Side-chain substitutions in a small binder designed against SpoVG

The target is SpoVG, a putative septation protein from Bacillota. All structures and outcomes described here are computational predictions, and none has been measured.

Target sequence: MTITDIRVRKIYPTGKMRGIVSVTFDDEFVVHDIKVIEGQNGFFIAMPSRKTPEGEFKDICHPIKSEMRKMMQDAVLAAYDEAAKAQKEEENNQDQENESHTLEVDYEEE

Starting binder sequence: SSEMKKLLKELKQAFPAFMDAIEEYEDKLEGGDEDAAYDIMGLYYKFLDEADPSKKEKMRKNIGILQDFIEKLKQ

This is the structural model for those sequences.
Amino acid sequence: MTITDIRVRKIYPTGKMRGIVSVTFDDEFVVHDIKVIEGQNGFFIAMPSRKTPEGEFKDICHPIKSEMRKMMQDAVLAAYDEAAKAQKEEENNQDQENESHTLEVDYEEE
Amino acid sequence: SSEMKKLLKELKQAFPAFMDAIEEYEDKLEGGDEDAAYDIMGLYYKFLDEADPSKKEKMRKNIGILQDFIEKLKQ
């Protein structure tokens, strides 16, 4: 399986929960609600999860092999970092030009 | 809380090398520190990546307990 698109849906300015991302595989399958989290020992991703009937949270999907998880993590974190830097640069330009500029992150190509 | 103490005990039992890392966060977790729960989750994913496949299903359940803990703190 090959990642063919990554969309950064939200970027949170505070806390360790930093972002929400969608990943498209082979231009055919999308996984929503992959989470970008900043841990003390580095950034990582968490899969979308839901509460089971037994009352436990469980990932609704997950990579089986470590190589797949690391590949997904590296790709998602690269996309997140690019989007976060773009948002920060827009905020700096807003300080120089006009304090009302809105950051545009690409939300629409699904 | 009793759920967090159960999680910490299970994590320590699953990976003895994880025990030192858990001890660093134990007081914060017992005090309800959401940031410490995220830090533990990140470290646990690193252990999951290196774990024997036979252990991964149990380890994924423990991640769910951390997620439940975090959700309860937001309420």
């Amino acid at each position: 399986m090959t990642i063919t698109d990554i969309r950064v849906r939200k970027i949170y300015p505070t806390g360790k929960m930093r972002g929400i991302v969608s990943v498209t595989f082979d231009d055919e399958f999308v996984v929503h609600d992959i989470k970008v989290i900043e841990g003390q020992n580095g950034f990582f991703i968490a899969m979308p999860s839901r509460k089971t009937p037994e009352g436990e949270f469980k990932d609704i999907c997950h990579p089986i092999k470590s190589e797949m998880r690391k590949m997904m993590q590296d790709a998602v974190l690269a996309a997140y970092d690019e989007a976060a830097k773009a948002q920060k640069e827009e905020e700096n330009n807003q300080d120089q030009e006009n304090e009302s500029h809105t950051l545009e992150v690409d939300y629409e190509e699904e | 809380s009793s759920e967090m103490k159960k999680l910490l005990k299970e994590l320590k039992q699953a990976f003895p090398a994880f025990m030192d890392a858990i001890e660093e966060y134990e007081d914060k977790l017992e005090g309800g520190d959401e940031d410490a729960a995220y830090d533990i989750m990140g470290l646990y994913y690193k252990f999951l990546d290196e774990a024997d496949p036979s252990k991964k299903e149990k380890m994924r359940k423990n991640i769910g307990i951390l997620q439940d803990f975090i959700e309860k703190l937001k309420q």

The site addressed here includes the target's strand residues I37, F44 and F57, its loop residues K16, Q40, N41 and H62, and a helix carrying S66, R69 and K70.

The binder is a helical protein of 75 residues that meets the target mainly through its third and fourth helices. On the third, D39 forms a salt bridge with target K16, M41 and Y45 lie against target F44, and D49 pairs with target R69. On the fourth, R60 reaches target H62, while Q67, D68 and E71 gather around target F57. Each candidate is made from, and compared with, the best design so far, called the template.

The D68G mutant is predicted to bind the target more avidly than the starting design. In the fourth helix, the aspartate lies against target F57, whereas the glycine only grazes it. Elsewhere binder L43 meets target N41, and binder D49 loses its packing with target R69. Glycine usually destabilizes a helix, so the gain may come from removing a carboxylate from beside an aromatic ring and allowing a closer approach. This candidate becomes the template.

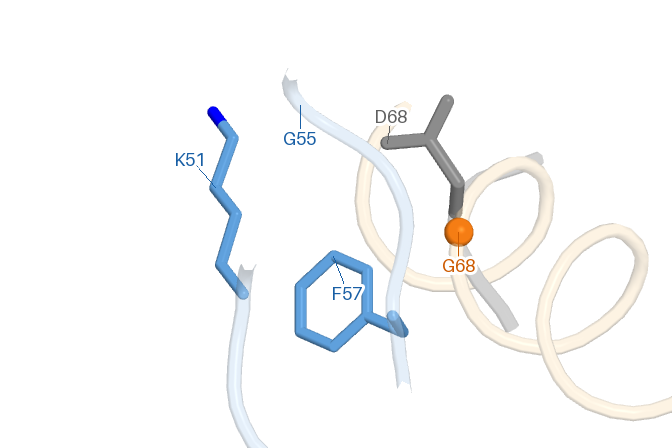
D68G near target K51, G55 and F57, with the old side chain in gray, the new one in orange and the target's residues in blue. Here and below, any dashes link polar atoms that lie close in one sampled model; a bond that most other predictions lack is treated as absent in the text.

With E3K, the binder is expected to bind the target about as before. The glutamate in the first helix has no stable contact, and the lysine forms a salt bridge with target E56. An exposed ion pair often gains little over the same charges in water, which could explain the neutral result. The substitution is not retained.

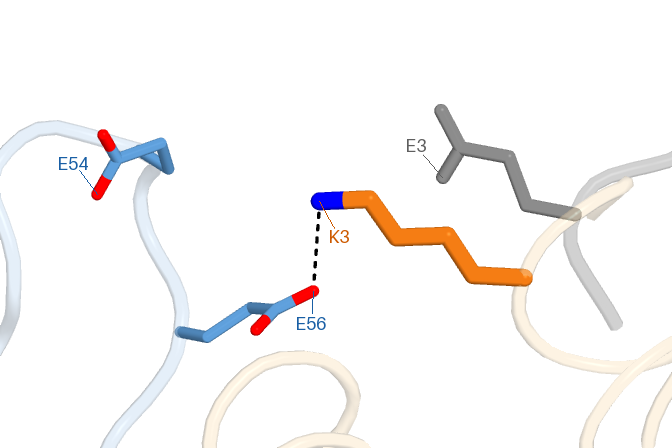
E3K near target E54 and E56, with the old binder superimposed on the new pose.

E3K/Y25L improves the predicted affinity. Binder K3 again pairs with target E56. In the second helix, the tyrosine's hydrogen bond to target Q40 gives way to nonpolar contact from leucine, and binder D49 regains its packing with target R69. Since E3K alone is neutral, the gain appears to need Y25L, either by itself or in concert with the lysine. Both substitutions enter the template.

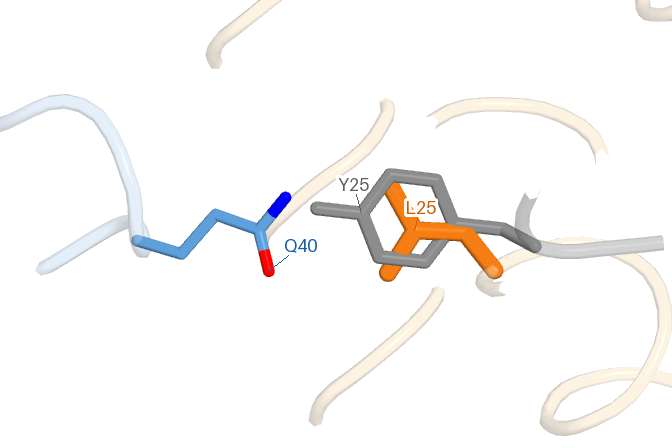
Y25L beside target Q40.

M41F/E71N is expected to lower affinity sharply. In the third helix, the methionine touches target F44, and the phenylalanine extends this to I37 and A46. In the fourth, the glutamate rests against target F57, which the asparagine scarcely reaches. Binder Y45 gains hydrogen bonds to target M47 and D59, but the salt bridge from binder D39 to target K16 disappears, as does the contact of binder L25 with target Q40. The larger ring may displace its neighbors, although neither substitution is tested alone. The template is unchanged.

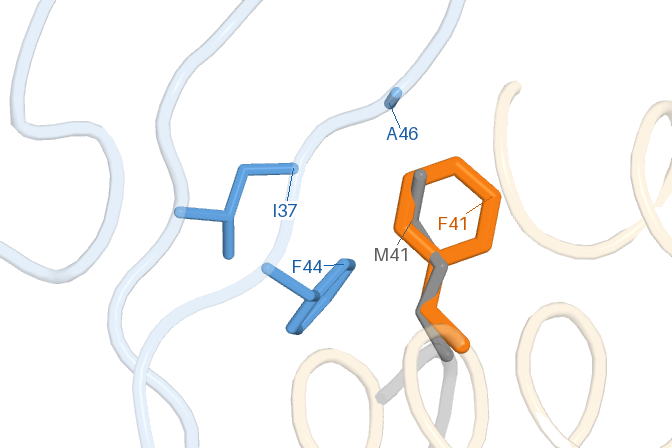
M41F among target I37, F44 and A46.

The prediction for E71D is that it strengthens binding. Like the glutamate, the aspartate lies against target F57, but it also forms a salt bridge with target K51. A side chain shorter by one carbon seems to place the same charge where the lysine can use it. E71D is carried forward in the template.

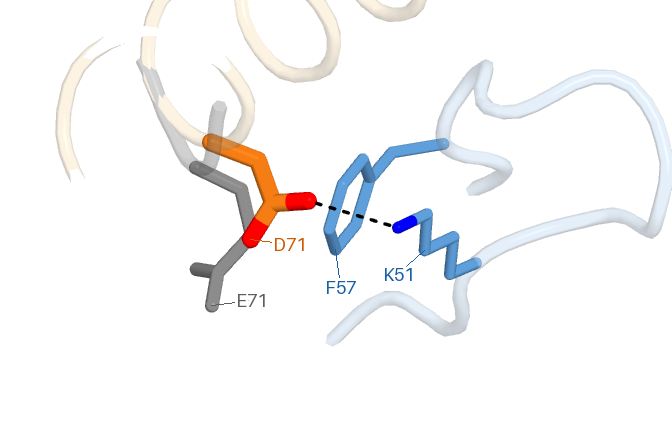
E71D beside target K51 and F57.

The modelled effect of D49L is, in short, much worse binding. The aspartate in the third helix forms a salt bridge with target R69, lies against R69 and K70, and has a backbone hydrogen bond to S66. The leucine offers only packing, with S66 and R69. Binder K56 also loses its hydrogen bond to target S66, and binder G64 its backbone hydrogen bond with target F57. This basic patch probably needs an acidic partner, and the candidate is set aside.

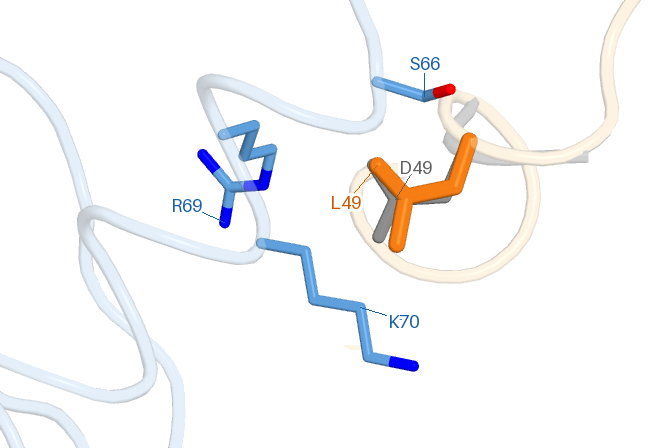
D49L facing target S66, R69 and K70.

The A14L mutant is predicted to bind far less avidly than the template. Neither residue at this position in the first helix keeps a contact with the target. Even so, the K3 salt bridge, the L43 contact and the G64 backbone bond are lost. Binder E24 and K28 gain hydrogen bonds to target Q40, with K28 coming close to the like charge of target K16. The bulkier side chain may disturb how the binder's helices fit together, and alanine is kept.

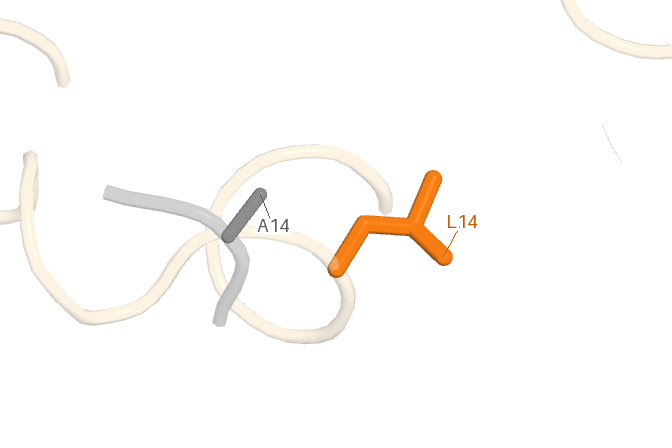
A14L, with no target residue near enough to be drawn.

With L11I, the binder is expected to bind much less avidly. Neither side chain at this first-helix position holds a contact with the target, so the interface does not explain the result. Isoleucine branches close to the backbone and might suit the helix less well. The leucine stays.

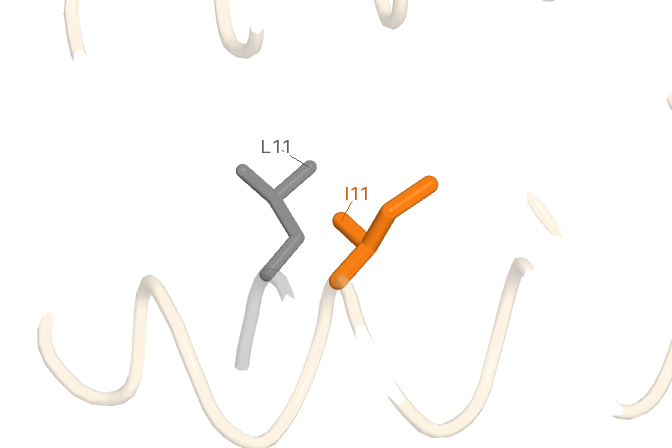
L11I, with no target residue close enough to appear.

E34A weakens the predicted affinity. Neither the glutamate nor the alanine engages the target from this position in the third helix, and the only change at the interface is that binder L43 leaves target N41. The cause remains unclear, and the template keeps E34.

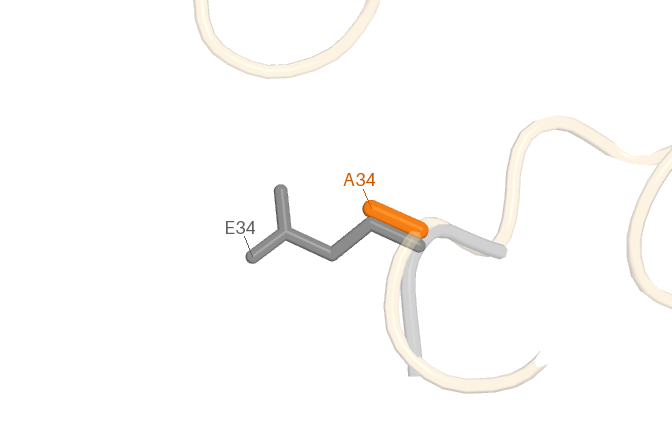
E34A, shown without target residues because none is nearby.

L25Q is expected to reduce affinity greatly. In the current template the leucine only brushes target Q40, whereas the glutamine forms a hydrogen bond with it. Both tyrosine and glutamine make such a bond, and both occur in designs that fare worse than their leucine counterparts. The position may therefore value an aliphatic side chain, perhaps for the binder's own packing, above a polar link to the target. Leucine is retained.

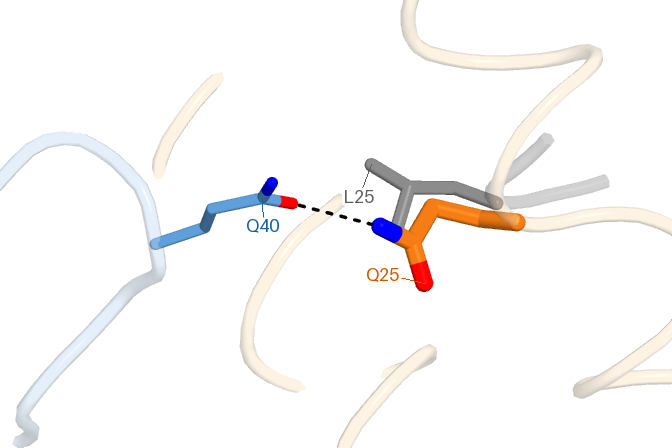
L25Q beside target Q40.

The prediction for K46E is that it weakens binding severely. The lysine in the third helix hardly meets target N41. The glutamate forms a hydrogen bond with that residue, while binder L43 loses contact with it. These small changes do not account for so large a loss, though the charge reversal might upset the binder's own acidic third helix. The substitution is discarded.

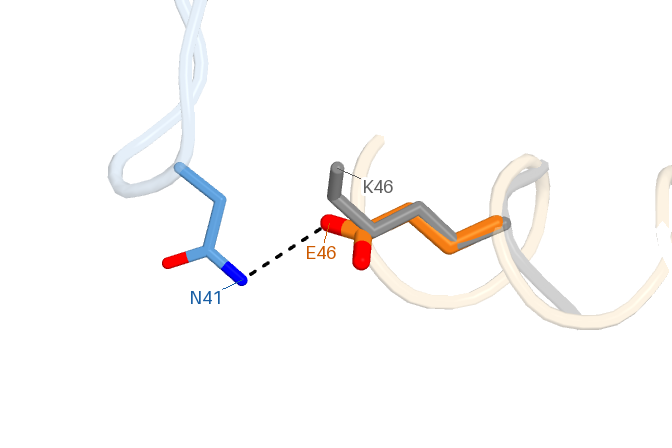
K46E beside target N41.

For A14L/D49L, the computed verdict is much worse. Position 14 again makes no lasting contact. L49 keeps the backbone hydrogen bond to target S66 and lies against S66 and R69, but lacks the aspartate's salt bridge, and the contacts of binder K3, L43 and G64 are lost as well. Each substitution is strongly unfavorable alone, and neither rescues the other. The template stands.

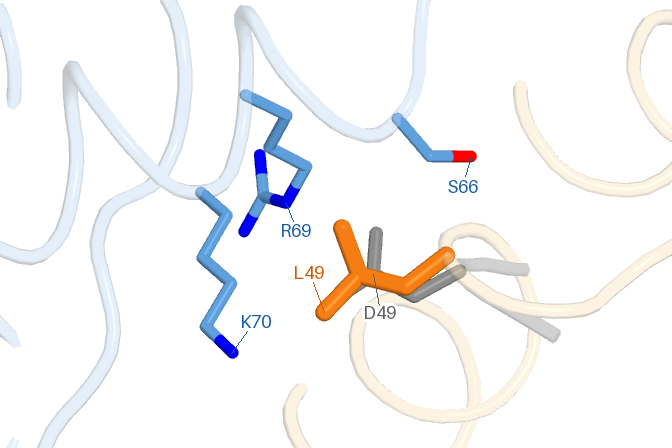
D49L in the A14L/D49L candidate, with target S66, R69 and K70.

The D49L/Q67M mutant is predicted to bind far less avidly than the template. In the fourth helix, methionine lies against target F57 just as glutamine does. L49 retains the backbone bond to target S66 and touches R69, but gives up the salt bridge and the contact with K70. D49L alone suffices for a loss of this kind, so the effect of Q67M remains unknown. Neither is adopted.

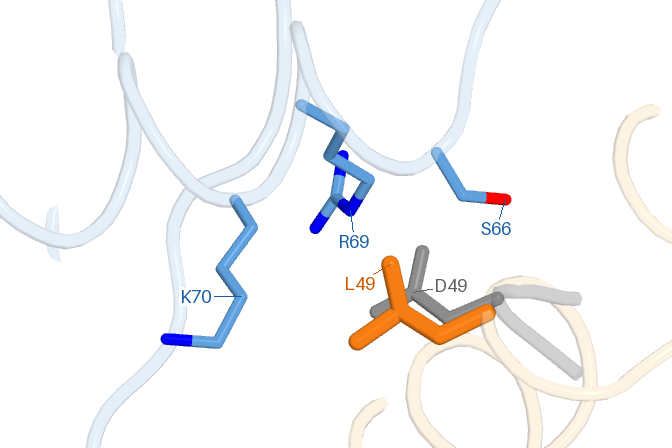
D49L in the D49L/Q67M candidate, with target S66, R69 and K70.

With K74E, the binder is predicted to bind less avidly. The lysine near the end of the fourth helix has no persistent partner, and the glutamate forms a salt bridge with target K35. However, the contacts of binder K3, L43 and G64 disappear, and binder K28 approaches target K16. The new ion pair seems to come with a shift in pose that costs more than it returns, and K74 is kept.

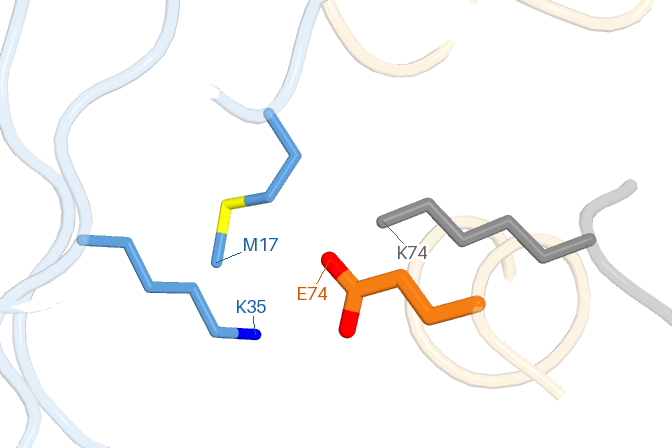
K74E near target M17 and K35, with the old binder superimposed on the new pose.

D49L/E50K weakens the predicted affinity considerably. Position 50, in the third helix, holds no contact with the target as either glutamate or lysine. L49 touches target S66 and R69 and keeps the backbone bond, but the salt bridge is again absent, and binder L43 leaves target N41. That salt bridge is missing in every candidate containing D49L, which makes it the likeliest common cause. The template is unchanged.

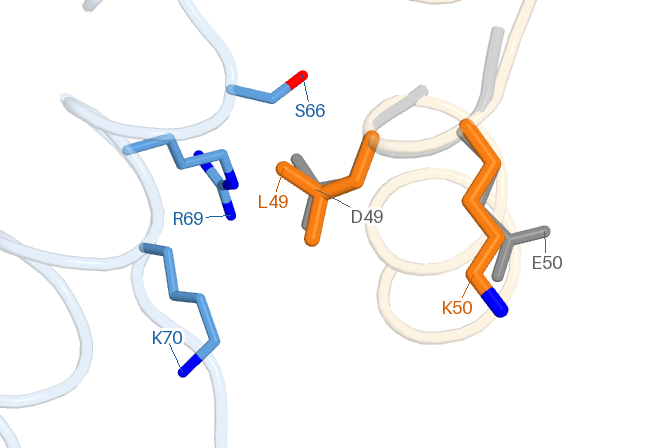
D49L/E50K near target S66, R69 and K70.

D39E is expected to lower affinity substantially. The aspartate in the third helix lies against target K16 and Q40, forming a salt bridge with the former and a hydrogen bond to the backbone of the latter. The glutamate keeps the hydrogen bond but lies against target G39 and Q40, losing K16 altogether, and the L43 contact also goes. The charge is the same, so the extra length probably carries the carboxylate past its partner. Aspartate is retained.

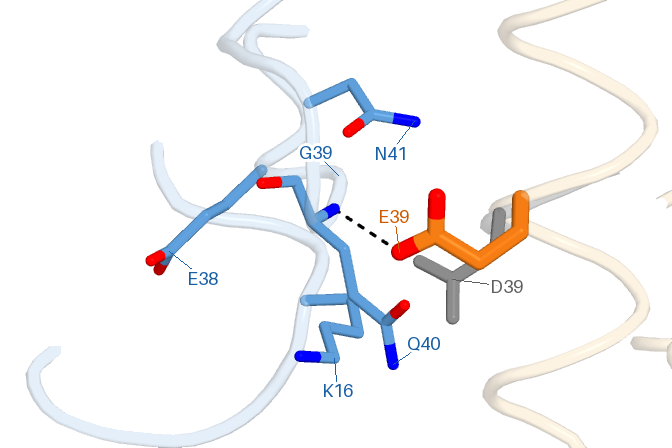
D39E among target K16, E38, G39, Q40 and N41.

The prediction for Y38F/D71E is that it greatly weakens binding. In the third helix, the tyrosine lies against target K16 and I37, and the phenylalanine adds M17. The glutamate at position 71 still touches target F57 but loses the salt bridge to K51. Among other changes, binder K3 parts from target E56 and binder Y45 from target R69. Reversing the favorable E71D plausibly explains some of the loss, while the share due to the missing tyrosine hydroxyl cannot be separated. The candidate is set aside.

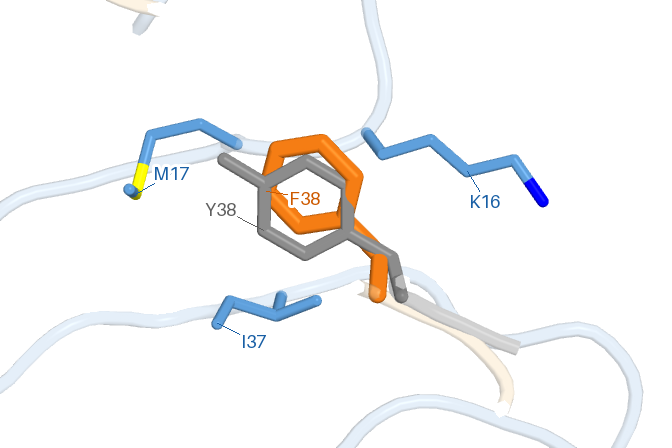
Y38F beside target K16, M17 and I37.

The modelled result for Y38L/L48N is, briefly, far worse. In the template, Y38 covers target K16 and I37, and L48, also in the third helix, only skims target S66 and R69. The candidate cannot be placed on the target with confidence, so its new contacts are unknown. Removing an aromatic ring could weaken the interface, and a polar residue at 48 could loosen the fold, but the two are not distinguished. Neither is kept.

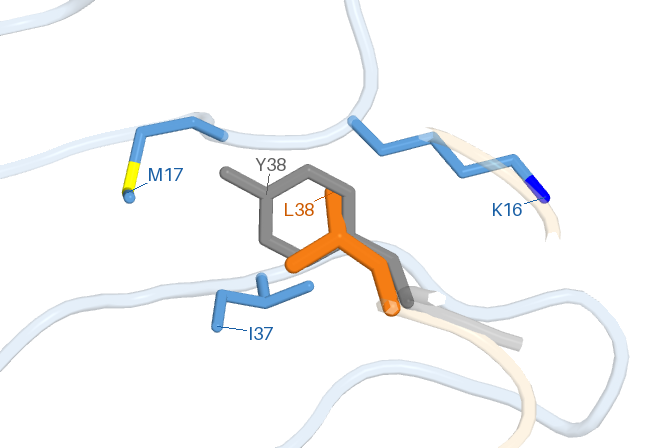
Y38L near target K16, M17 and I37.

The K3I mutant is expected to bind much less avidly than the template. The lysine's salt bridge with target E56 is lost, and the isoleucine finds no replacement contact. Binder L43, G64 and I65 also lose their partners, while binder K28 approaches target K16. Because lysine earlier brought no gain over glutamate, the salt bridge alone is an incomplete explanation. It may matter more in this template, or a branched hydrophobic residue may be poorly tolerated here. K3 remains.

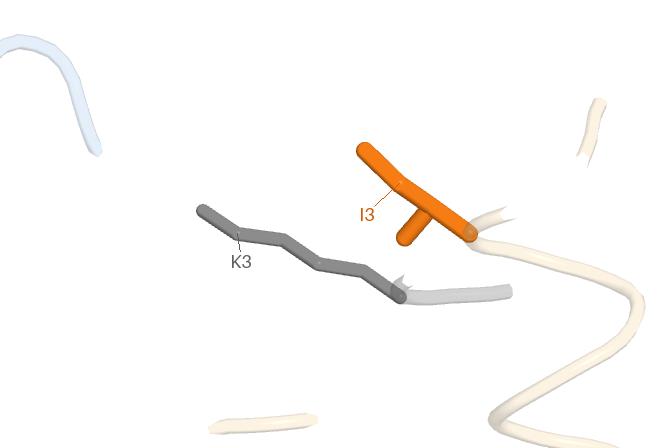
K3I, with the old binder superimposed on the new pose and no target residue near enough to be drawn.

The best design overall is thus E3K/Y25L/D68G/E71D. It is predicted to bind far better than the starting design, and its interface is modelled with confidence.

Final binder sequence: SSKMKKLLKELKQAFPAFMDAIEELEDKLEGGDEDAAYDIMGLYYKFLDEADPSKKEKMRKNIGILQGFIDKLKQ

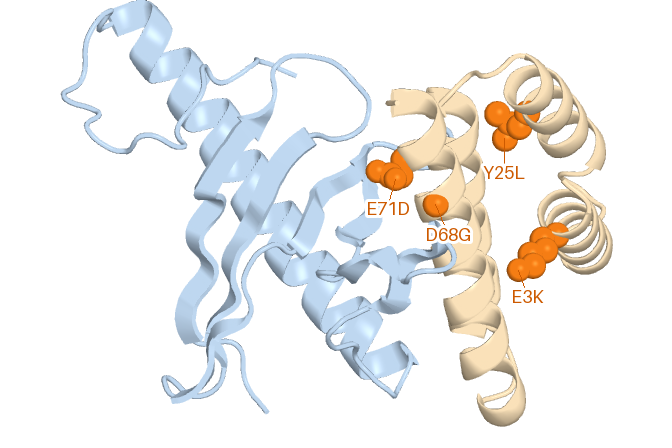
The whole final complex, with the target in pale blue, the binder in pale orange and the side chains that differ from the start as orange spheres.

Taken together, the predictions favor a binder that meets the target's basic residues with precisely placed aspartates: D39 for target K16, D49 for target R69 and D71 for target K51. Between these, binder Y38, M41 and Y45 cover the hydrophobic patch around target I37 and F44, while binder K56 and R60 form hydrogen bonds with target S66 and the loop preceding it. Beside target F57, the favored arrangement has glycine at binder position 68, with Q67 against the ring and G64 bonded to its backbone. At the margins, the predictions prefer leucine at binder position 25 and lysine at position 3, opposite target E56.

They disfavor lengthening D39 or D71 to glutamate, replacing D49 with leucine, and altering L11, A14 or E34 in the ways tried, even though these last positions hold no contact with the target. Changes at Y38 and M41 occur only in unfavorable pairs and call for caution. Nor is a new polar contact sufficient reason for a substitution, since L25Q, K46E and K74E each add one and each lower the predicted affinity.